# Designing a nanobody against ribonuclease P protein

Our target was the ribonuclease P protein component from Alphaproteobacteria: MSAAYTTMSRRADFLAANRGIRVARPGFVLLANANGGKGQRAGITVTKKIGNAVVRNRMKRRFRALLRELLPDHGLADTDHVLIGRDNGVEREFARLREELIAALGRAREGKGDPPRGARGRKGGGKGRGGNRNAVRAGGAGTP

The starting binder was this nanobody, numbered sequentially along its chain: EVQLVESGGGLVQAGGSLRLSCVASGITDSNHLLAWYRQPPGNERDWVATIMDDETFYADSVKGRFTVSRDNAKNTLYLQMNSLEPEDTATYYCWDYLDNIWGQGTLVTVSS

Computed backbone of the complex, before any changes:
């Protein structure tokens, strides 16, 4: 009775996250996408950038353990939760990953995803500024 | 600092083909997980295709007509678009999942 989520089966579904909440941490990126009433679902993406198969499988096992533990109390209803592995997660202490995922899920529940970075201009790079990547004013951290 | 720059857009007649490029500059560890999105005029951005390592994934609307590929030596992602239809008209963007970086976009117009 305590199973709180299912594993997503279609890779295209969780890669097609164009409206979800993104929260990045040193060890992972969390994507959280409302799924139209399909319950809590989860997926894990670990690319070859992370390392060989042994390293990638270990990361997947650690992420599965975290999702299994944390989604019941911290996950979002009717939401697809995807963890994407990052280099700094390979040797990161499990207790730190756990704290960071709890916090990331909390931010996702509050709708406080990370802002985009990159090109800023009017709708795809005219001259100047603007766009959904927010190029309000240069200045401060994060502006190249 | 990573930047993504799209190119290759233009005007093409229905049935035609175009190849788009997305050049990544800076530290490029994010080349492993990249996507193409498109924004039709007056509409929201839609997912088109993703490349993850050596695997490719496509939206149903473009499957069989579009092919994504990557040239790691040039840090370039390509989108080959064949059998273009007027509904493919959009500004096409590349996106980096891990760093949340969008390019400026390149406009594709398909005339009937």
């Amino acid at each position: 009775m305590s199973a709180a989520y299912t594993t997503m089966s279609r890779r295209a579904d969780f890669l097609a996250a164009n409206r979800g909440i993104r929260v990045a941490r040193p060890g992972f990126v969390l994507l959280a996408n409302a799924n139209g009433g399909k319950g809590q679902r989860a997926g894990i993406t670990v690319t070859k950038k992370i390392g060989n198969a042994v390293v990638r499988n270990r990361m997947k096992r650690r992420f599965r353990a975290l999702l299994r533990e944390l989604l019941p109390d911290h996950g979002l209803a009717d939401t697809d939760h995807v963890l994407i592995g990052r280099d700094n997660g390979v040797e990161r202490e499990f207790a730190r990953l756990r704290e960071e995922l709890i916090a990331a899920l909390g931010r996702a529940r509050e709708g406080k995803g990370d802002p985009p970075r990159g090109a800023r201009g009017r709708k795809g790079g005219g001259k100047g500024r603007g766009g959904n990547r927010n190029a309000v004013r240069a200045g401060g951290a994060g502006t190249p | 600092e990573v930047q993504l720059v799209e190119s290759g857009g233009g005007l093409v007649q229905a049935g035609g083909s175009l190849r788009l490029s997305c050049v990544a500059s800076g530290i490029t560890d994010s080349n492993h997980l990249l996507a193409w999105y498109r924004q039709p005029p007056g509409n929201e951005r839609d997912w088109v295709a993703t490349i993850m390592d050596d695997e490719t994934f496509y939206a149903d609307s473009v499957k069989g007509r579009f092919t994504v590929s990557r040239d790691n030596a040039k840090n370039t992602l390509y989108l080959q678009m064949n059998s273009l239809e007027p509904e493919d008209t959009a500004t096409y963007y590349c996106w980096d999942y891990l760093d949340n970086i969008w390019g400026q976009g390149t406009l594709v117009t398909v005339s009937s």

Every structure and outcome here came from a model's predictions, and none was measured at the bench.

## 1. D29F/D99N

Our first mutant, D29F/D99N, scored below the starting nanobody, which remained the running best. Binder D29, in CDR1, had rested against target K49, close to the like charge of target D87. In CDR3, the backbone of D99 had hydrogen-bonded to target R117. The model could not place the mutant with confidence. Perhaps losing two acids near basic residues outweighed any relief of repulsion.

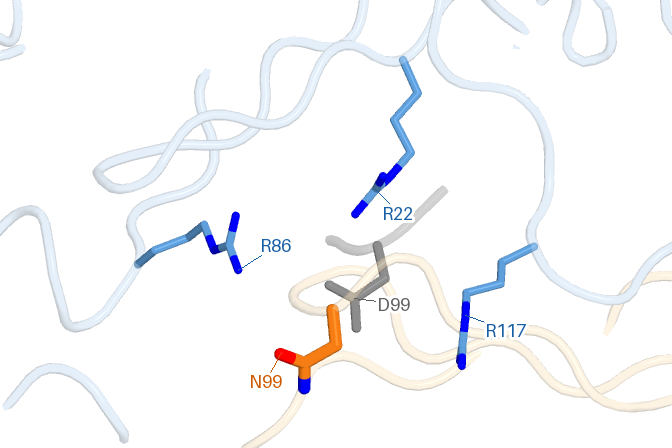
D99N beside target R22, R86 and R117, with the old side chain in gray, the new one in orange and target residues in blue. Each close-up shows one of several predicted models, with close polar atoms joined by dashes; the text follows the consensus of the predictions, so the two can differ.

## 2. T50V/E55D

T50V/E55D, in CDR2, was predicted to be beneficial and became the running best. The binder shifted: where T50 had touched target L15, V50 met F14, and the salt bridge from position 55 moved from target R11 to R10. Binder A35 and Y37 also gathered on F14, although F57 and Y97 lost contacts with target L15. Swapping a hydroxyl for a methyl plausibly suited this hydrophobic patch, but we could not credit either mutation alone.

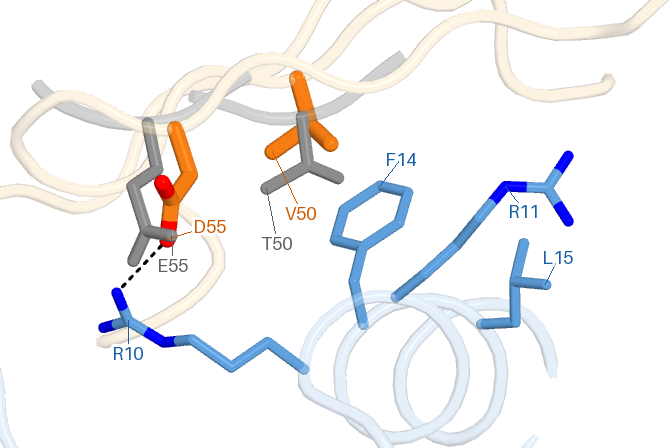
T50V and E55D with target R10, R11, F14 and L15.

## 3. Y58N

With Y58N, we had a mutant expected to be a weaker binder than the running best. This CDR2 tyrosine had only grazed target R11, yet without it no reliable complex emerged. The contacts did not explain the loss.

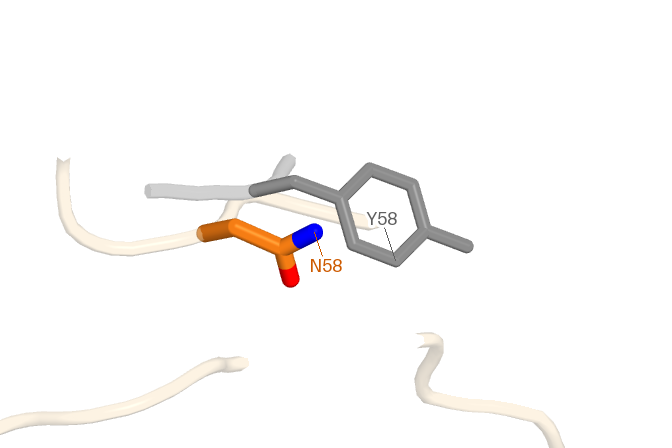
Y58N, with no target residue near enough to be drawn.

## 4. H32R/V50T/M52I/D55E

H32R/V50T/M52I/D55E scored far below the running best. Binder H32 had no stable partner, but V50 and M52 had both leaned on target F14, while M52 and D55 engaged target R10. The mutant's placement was uncertain. It undid both earlier mutations and replaced a flexible methionine with a branched isoleucine, which may together have spoiled the fit of CDR2.

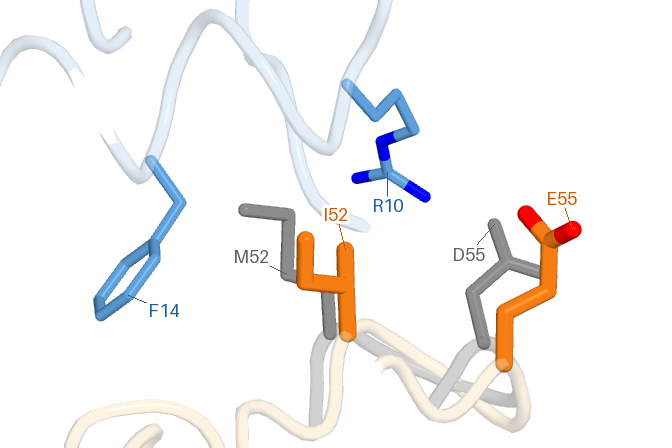
M52I and D55E laid onto the earlier design's pose, near target R10 and F14.

## 5. H32G/V50T/M52E/D99E

By the model, H32G/V50T/M52E/D99E was far less likely to bind. Binder D99 had formed a salt bridge with target R86, and V50 and M52 had covered target F14. We had no trustworthy view of the new contacts. A hydroxyl and a carboxylate would seem poor replacements beside that ring, though any of the four mutations could have contributed.

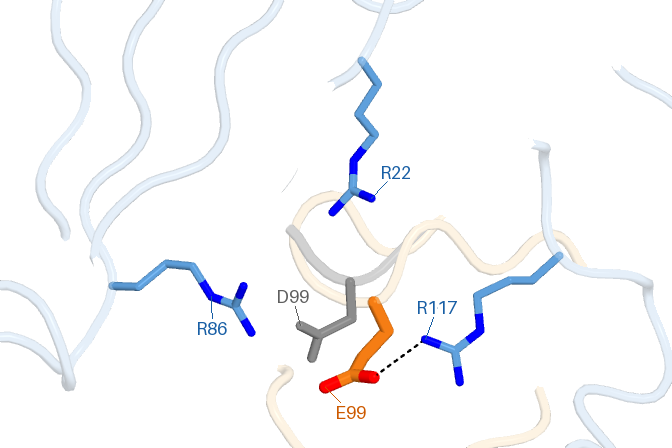
D99E with target R22, R86 and R117.

## 6. N100I

N100I, in CDR3, was predicted to be deleterious. The asparagine had lain against target R22 and shared a backbone hydrogen bond with target R117. With isoleucine, the model settled on no convincing arrangement. A bulky, branched side chain may have been hard to accommodate where the two backbones met.

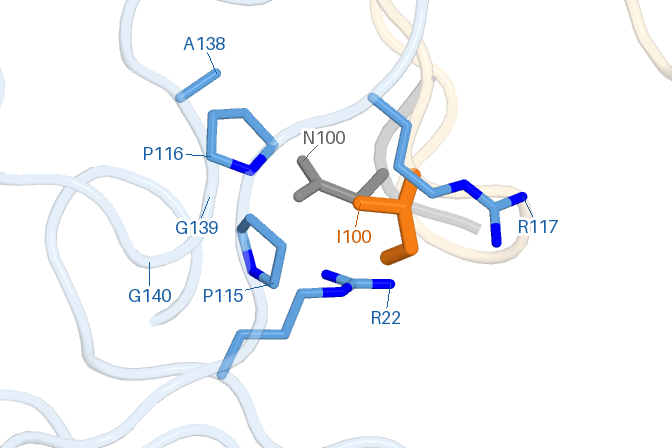
N100I laid onto the earlier design's pose, among target residues including R22, P115, P116 and R117.

## 7. H32S/I101L

Next came H32S/I101L, which scored far below the running best. Binder H32 had made no lasting contact, and I101 had merely brushed target R117 and G118. Even so, the mutant could not be positioned reliably, and those sparse contacts left the large drop unexplained.

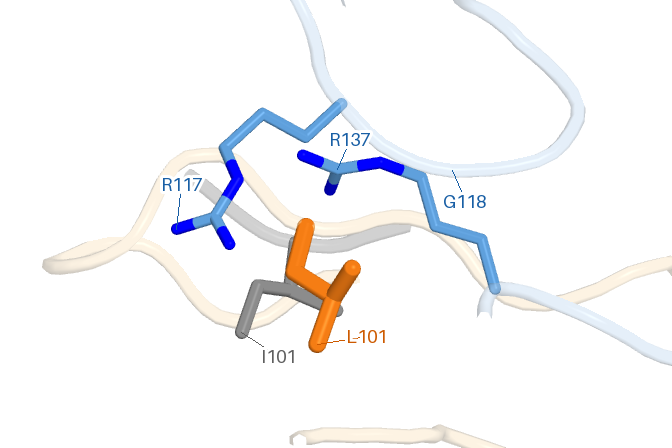
I101L near target R117, G118 and R137.

## 8. N31G/L33R/D53H/Y58N

N31G/L33R/D53H/Y58N was expected to be a much weaker binder. Binder N31, L33 and D53 had converged on target T47, with D53 also forming a salt bridge to target R10 and a hydrogen bond to the backbone of K48. The new complex was unresolved. Removing an acid and adding an arginine probably suited this basic surface poorly, and Y58N had already been unfavorable alone.

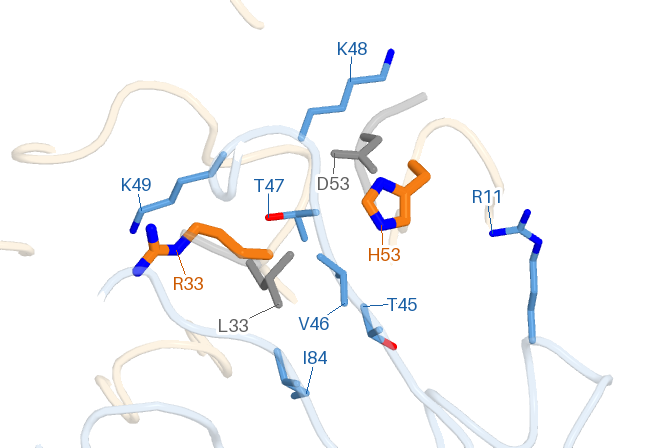
D53H and L33R with target residues including T45, T47, K48 and I84.

## 9. M52E

The single mutation M52E was predicted to be strongly deleterious. The binder's methionine had nestled against target R10 and F14, whereas glutamate gave no dependable pose. An acid might look attractive near arginine, but burying its charge beside phenylalanine would carry a cost. This mutation alone could have accounted for the fall of mutant 5.

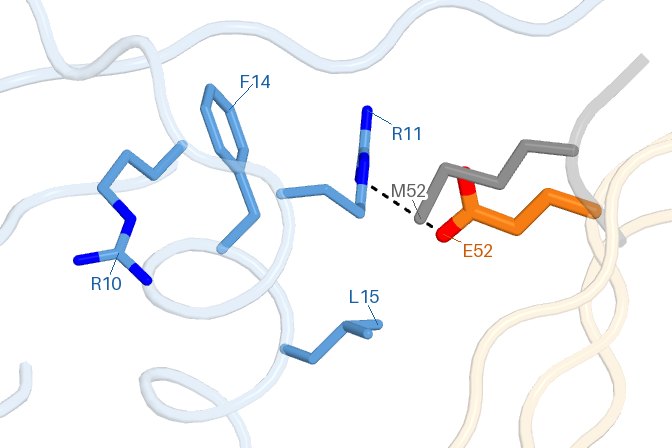
M52E beside target R10, R11, F14 and L15.

## 10. H32S/V50W/W95N/N100G

H32S/V50W/W95N/N100G scored above the running best and took its place. Where V50 had touched only target F14, W50 spread across R11, F14 and L15. In CDR3, W95 had pressed against target A17 and N18, and the smaller N95 hydrogen-bonded to N18 instead. G100 gave up the backbone bond to target R117, while S32 hardly reached target K49.

The binder shifted again. Its A35 and Y37 left target F14, Y37 bonded to the backbone of target L15, and F57 regained that leucine. The broad tryptophan ring plausibly covered the helix better, although all four mutations shared the outcome.

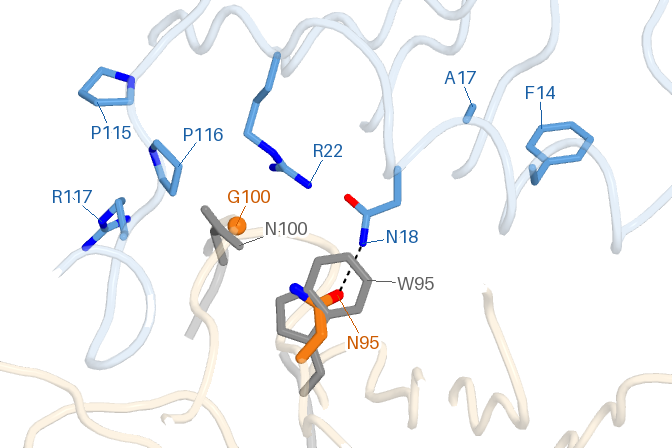
N100G and W95N with target residues including A17, N18, R22 and R117.

## 11. D99Y

D99Y scored far below the new running best. The backbone of binder D99 had hydrogen-bonded to target R117, but tyrosine only skimmed R22 and R117. Elsewhere, binder Y37 lost its packing against target N18, and a new salt bridge from binder D55 to target R11 did not rescue the mutant. A large, neutral ring seemed a poor substitute for an acid beside two arginines.

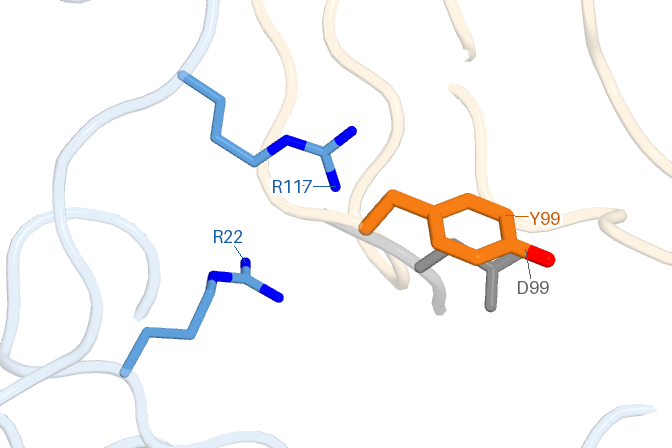
D99Y beside target R22 and R117.

## 12. S32T/W50S/D53E/I101L

The model judged S32T/W50S/D53E/I101L much less likely to bind. Binder W50 had spanned target R11, F14 and L15, while D53 and I101 had met target K48 and R117, respectively. No clear binding mode remained. Shrinking tryptophan to serine was a natural suspect, but I101L had also appeared in mutant 7, which fell sharply too.

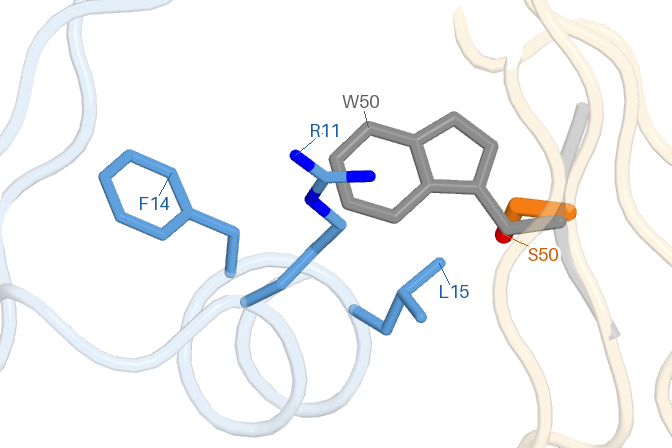
W50S laid onto the earlier design's pose, with target R11, F14 and L15.

## 13. S32N/L33H/D54Q/G100N

For S32N/L33H/D54Q/G100N, the prediction was strongly deleterious. Binder S32, L33 and G100 had made only glancing contacts, whereas D54 had formed a salt bridge with target K48. Neutral glutamine could not preserve that charge pair. This offered one possible explanation, though the mutant's position was too uncertain to inspect.

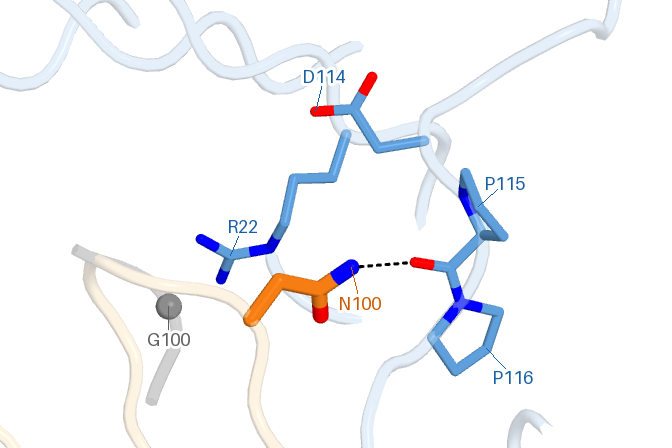
G100N near target R22, D114, P115 and P116.

## 14. D29G/D53E/L98I/I101V

D29G/D53E/L98I/I101V was predicted to be neutral, so the running best stayed unchanged. Binder E53 kept the hydrogen bond to the backbone of target K48, and I98 kept both the backbone bond to target R22 and the packing against I84. G29 lost a salt bridge to target K49 and V101 loosened its contact with target R117, while binder D55 gained a bridge to target R11. The conservative swaps at 53 and 98 appeared tolerable, and the other changes may have balanced out.

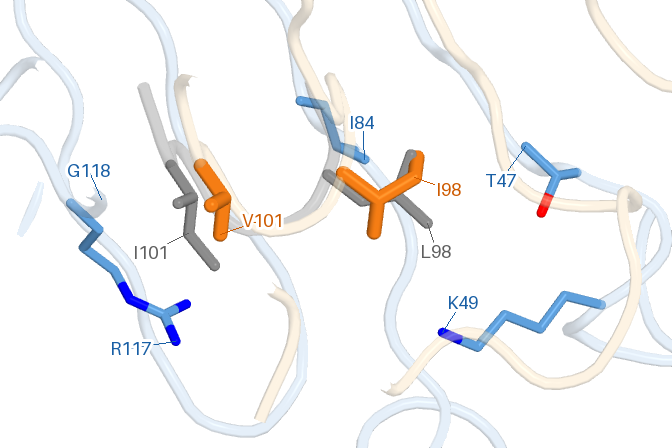
L98I and I101V with target residues including I84, R117 and G118.

## 15. W50T/D55E/N95W/G100N

W50T/D55E/N95W/G100N, which restored four starting residues, was expected to be a far weaker binder. In a shifted pose, T50 reached only L15 of the tryptophan's three target partners, and E55, like D55, scarcely met target R11. Binder positions 95 and 37 both lost their hydrogen bonds to target N18. N100 recovered bonds to target P115 and R117, which suggested that those loop contacts were worth less than a good fit on the helix.

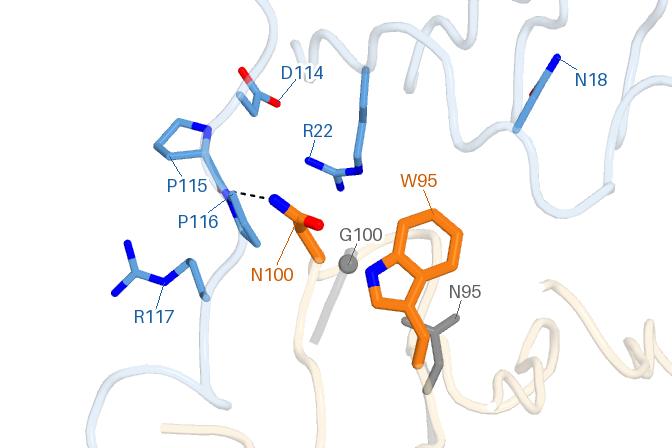
G100N and N95W with target residues including N18, R22, P115 and R117.

## 16. D54H/F57L

D54H/F57L, in CDR2, scored far below the running best. Binder D54 had paired with the charge of target K48, and F57 had lain across target R11, A12 and L15. The model found no secure placement for the mutant. Histidine lacked the negative charge and leucine the flat aromatic face, so either loss could have mattered.

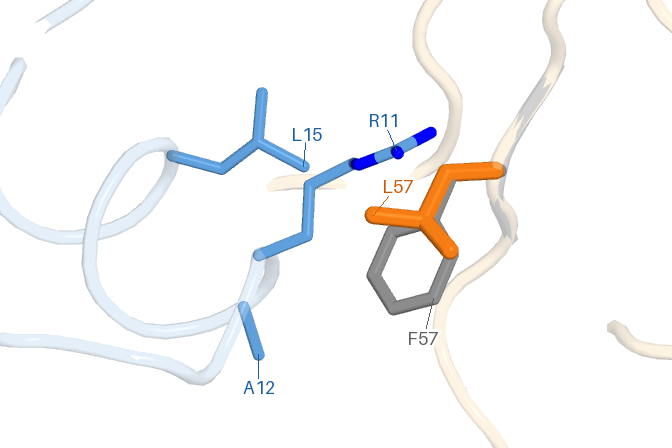
F57L laid onto the earlier design's pose, beside target R11, A12 and L15.

## 17. D99E

On its own, D99E was predicted to be beneficial, and it was carried forward. Binder E99 retained the backbone hydrogen bond to target R117 and added a salt bridge to the same residue, while neighboring L98 gained contact with target R86. One extra methylene apparently brought the acid within reach. We had seen this mutation in mutant 5, where M52E or the different background may have hidden its value.

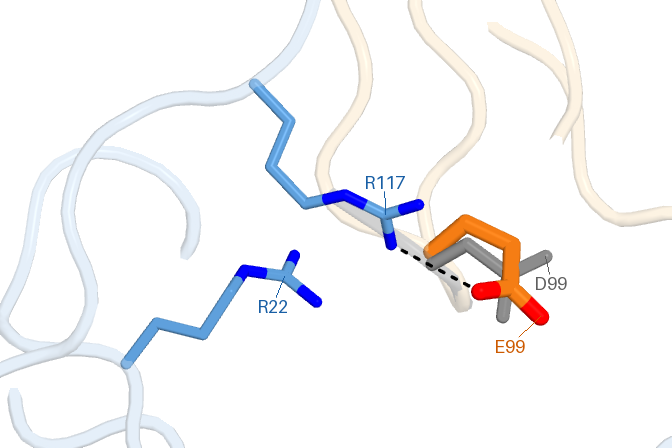
D99E beside target R22 and R117.

## What the predictions favored

The best design overall carried H32S/T50W/E55D/W95N/D99E/N100G relative to the start: EVQLVESGGGLVQAGGSLRLSCVASGITDSNSLLAWYRQPPGNERDWVAWIMDDDTFYADSVKGRFTVSRDNAKNTLYLQMNSLEPEDTATYYCNDYLEGIWGQGTLVTVSS

It scored far above the starting nanobody, and its interface was predicted with moderate confidence.

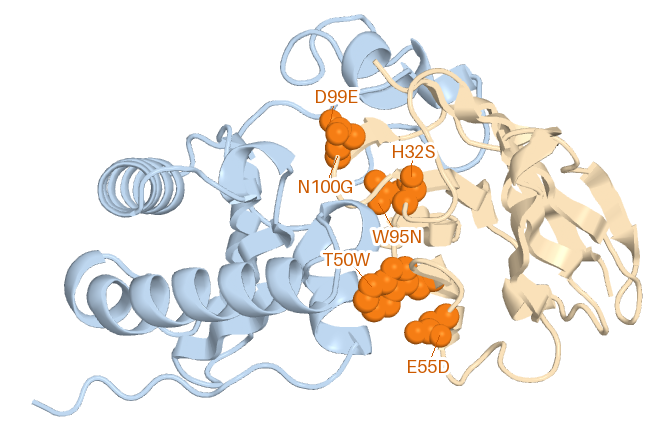
The whole final complex, with the target in pale blue, the binder in pale orange and side chains that differ from the start as orange spheres.

So what did this target want? First, the predictions favored aromatic cover for its helix from R11 to L15, supplied by binder W47, W50, F57 and Y97. Beside that patch, binder Y37 and N95 offered hydrogen bonds to target N18. W50 and N95 arrived with S32 and G100, so the evidence supported them as a set.

Second, the predictions favored acids facing the target's basic residues. Glutamate at binder 99, paired with target R117, was the one gain traced to a single mutation. Framework E44 and D46 met target R19, though neither was varied. Either acid seemed acceptable at binder 53, by target K48, as did leucine or isoleucine at binder 98, against target I84. Backbone bonds from binder 97, 98, 99 and 102 held target R22, R117 and A119.

Finally, the predictions argued against glutamate at binder 52, asparagine at 58, tyrosine at 99 and isoleucine at 100, each unfavorable alone. Less directly, the combined mutants warned against shrinking W50 or F57 and against removing the acids at binder 53 and 54.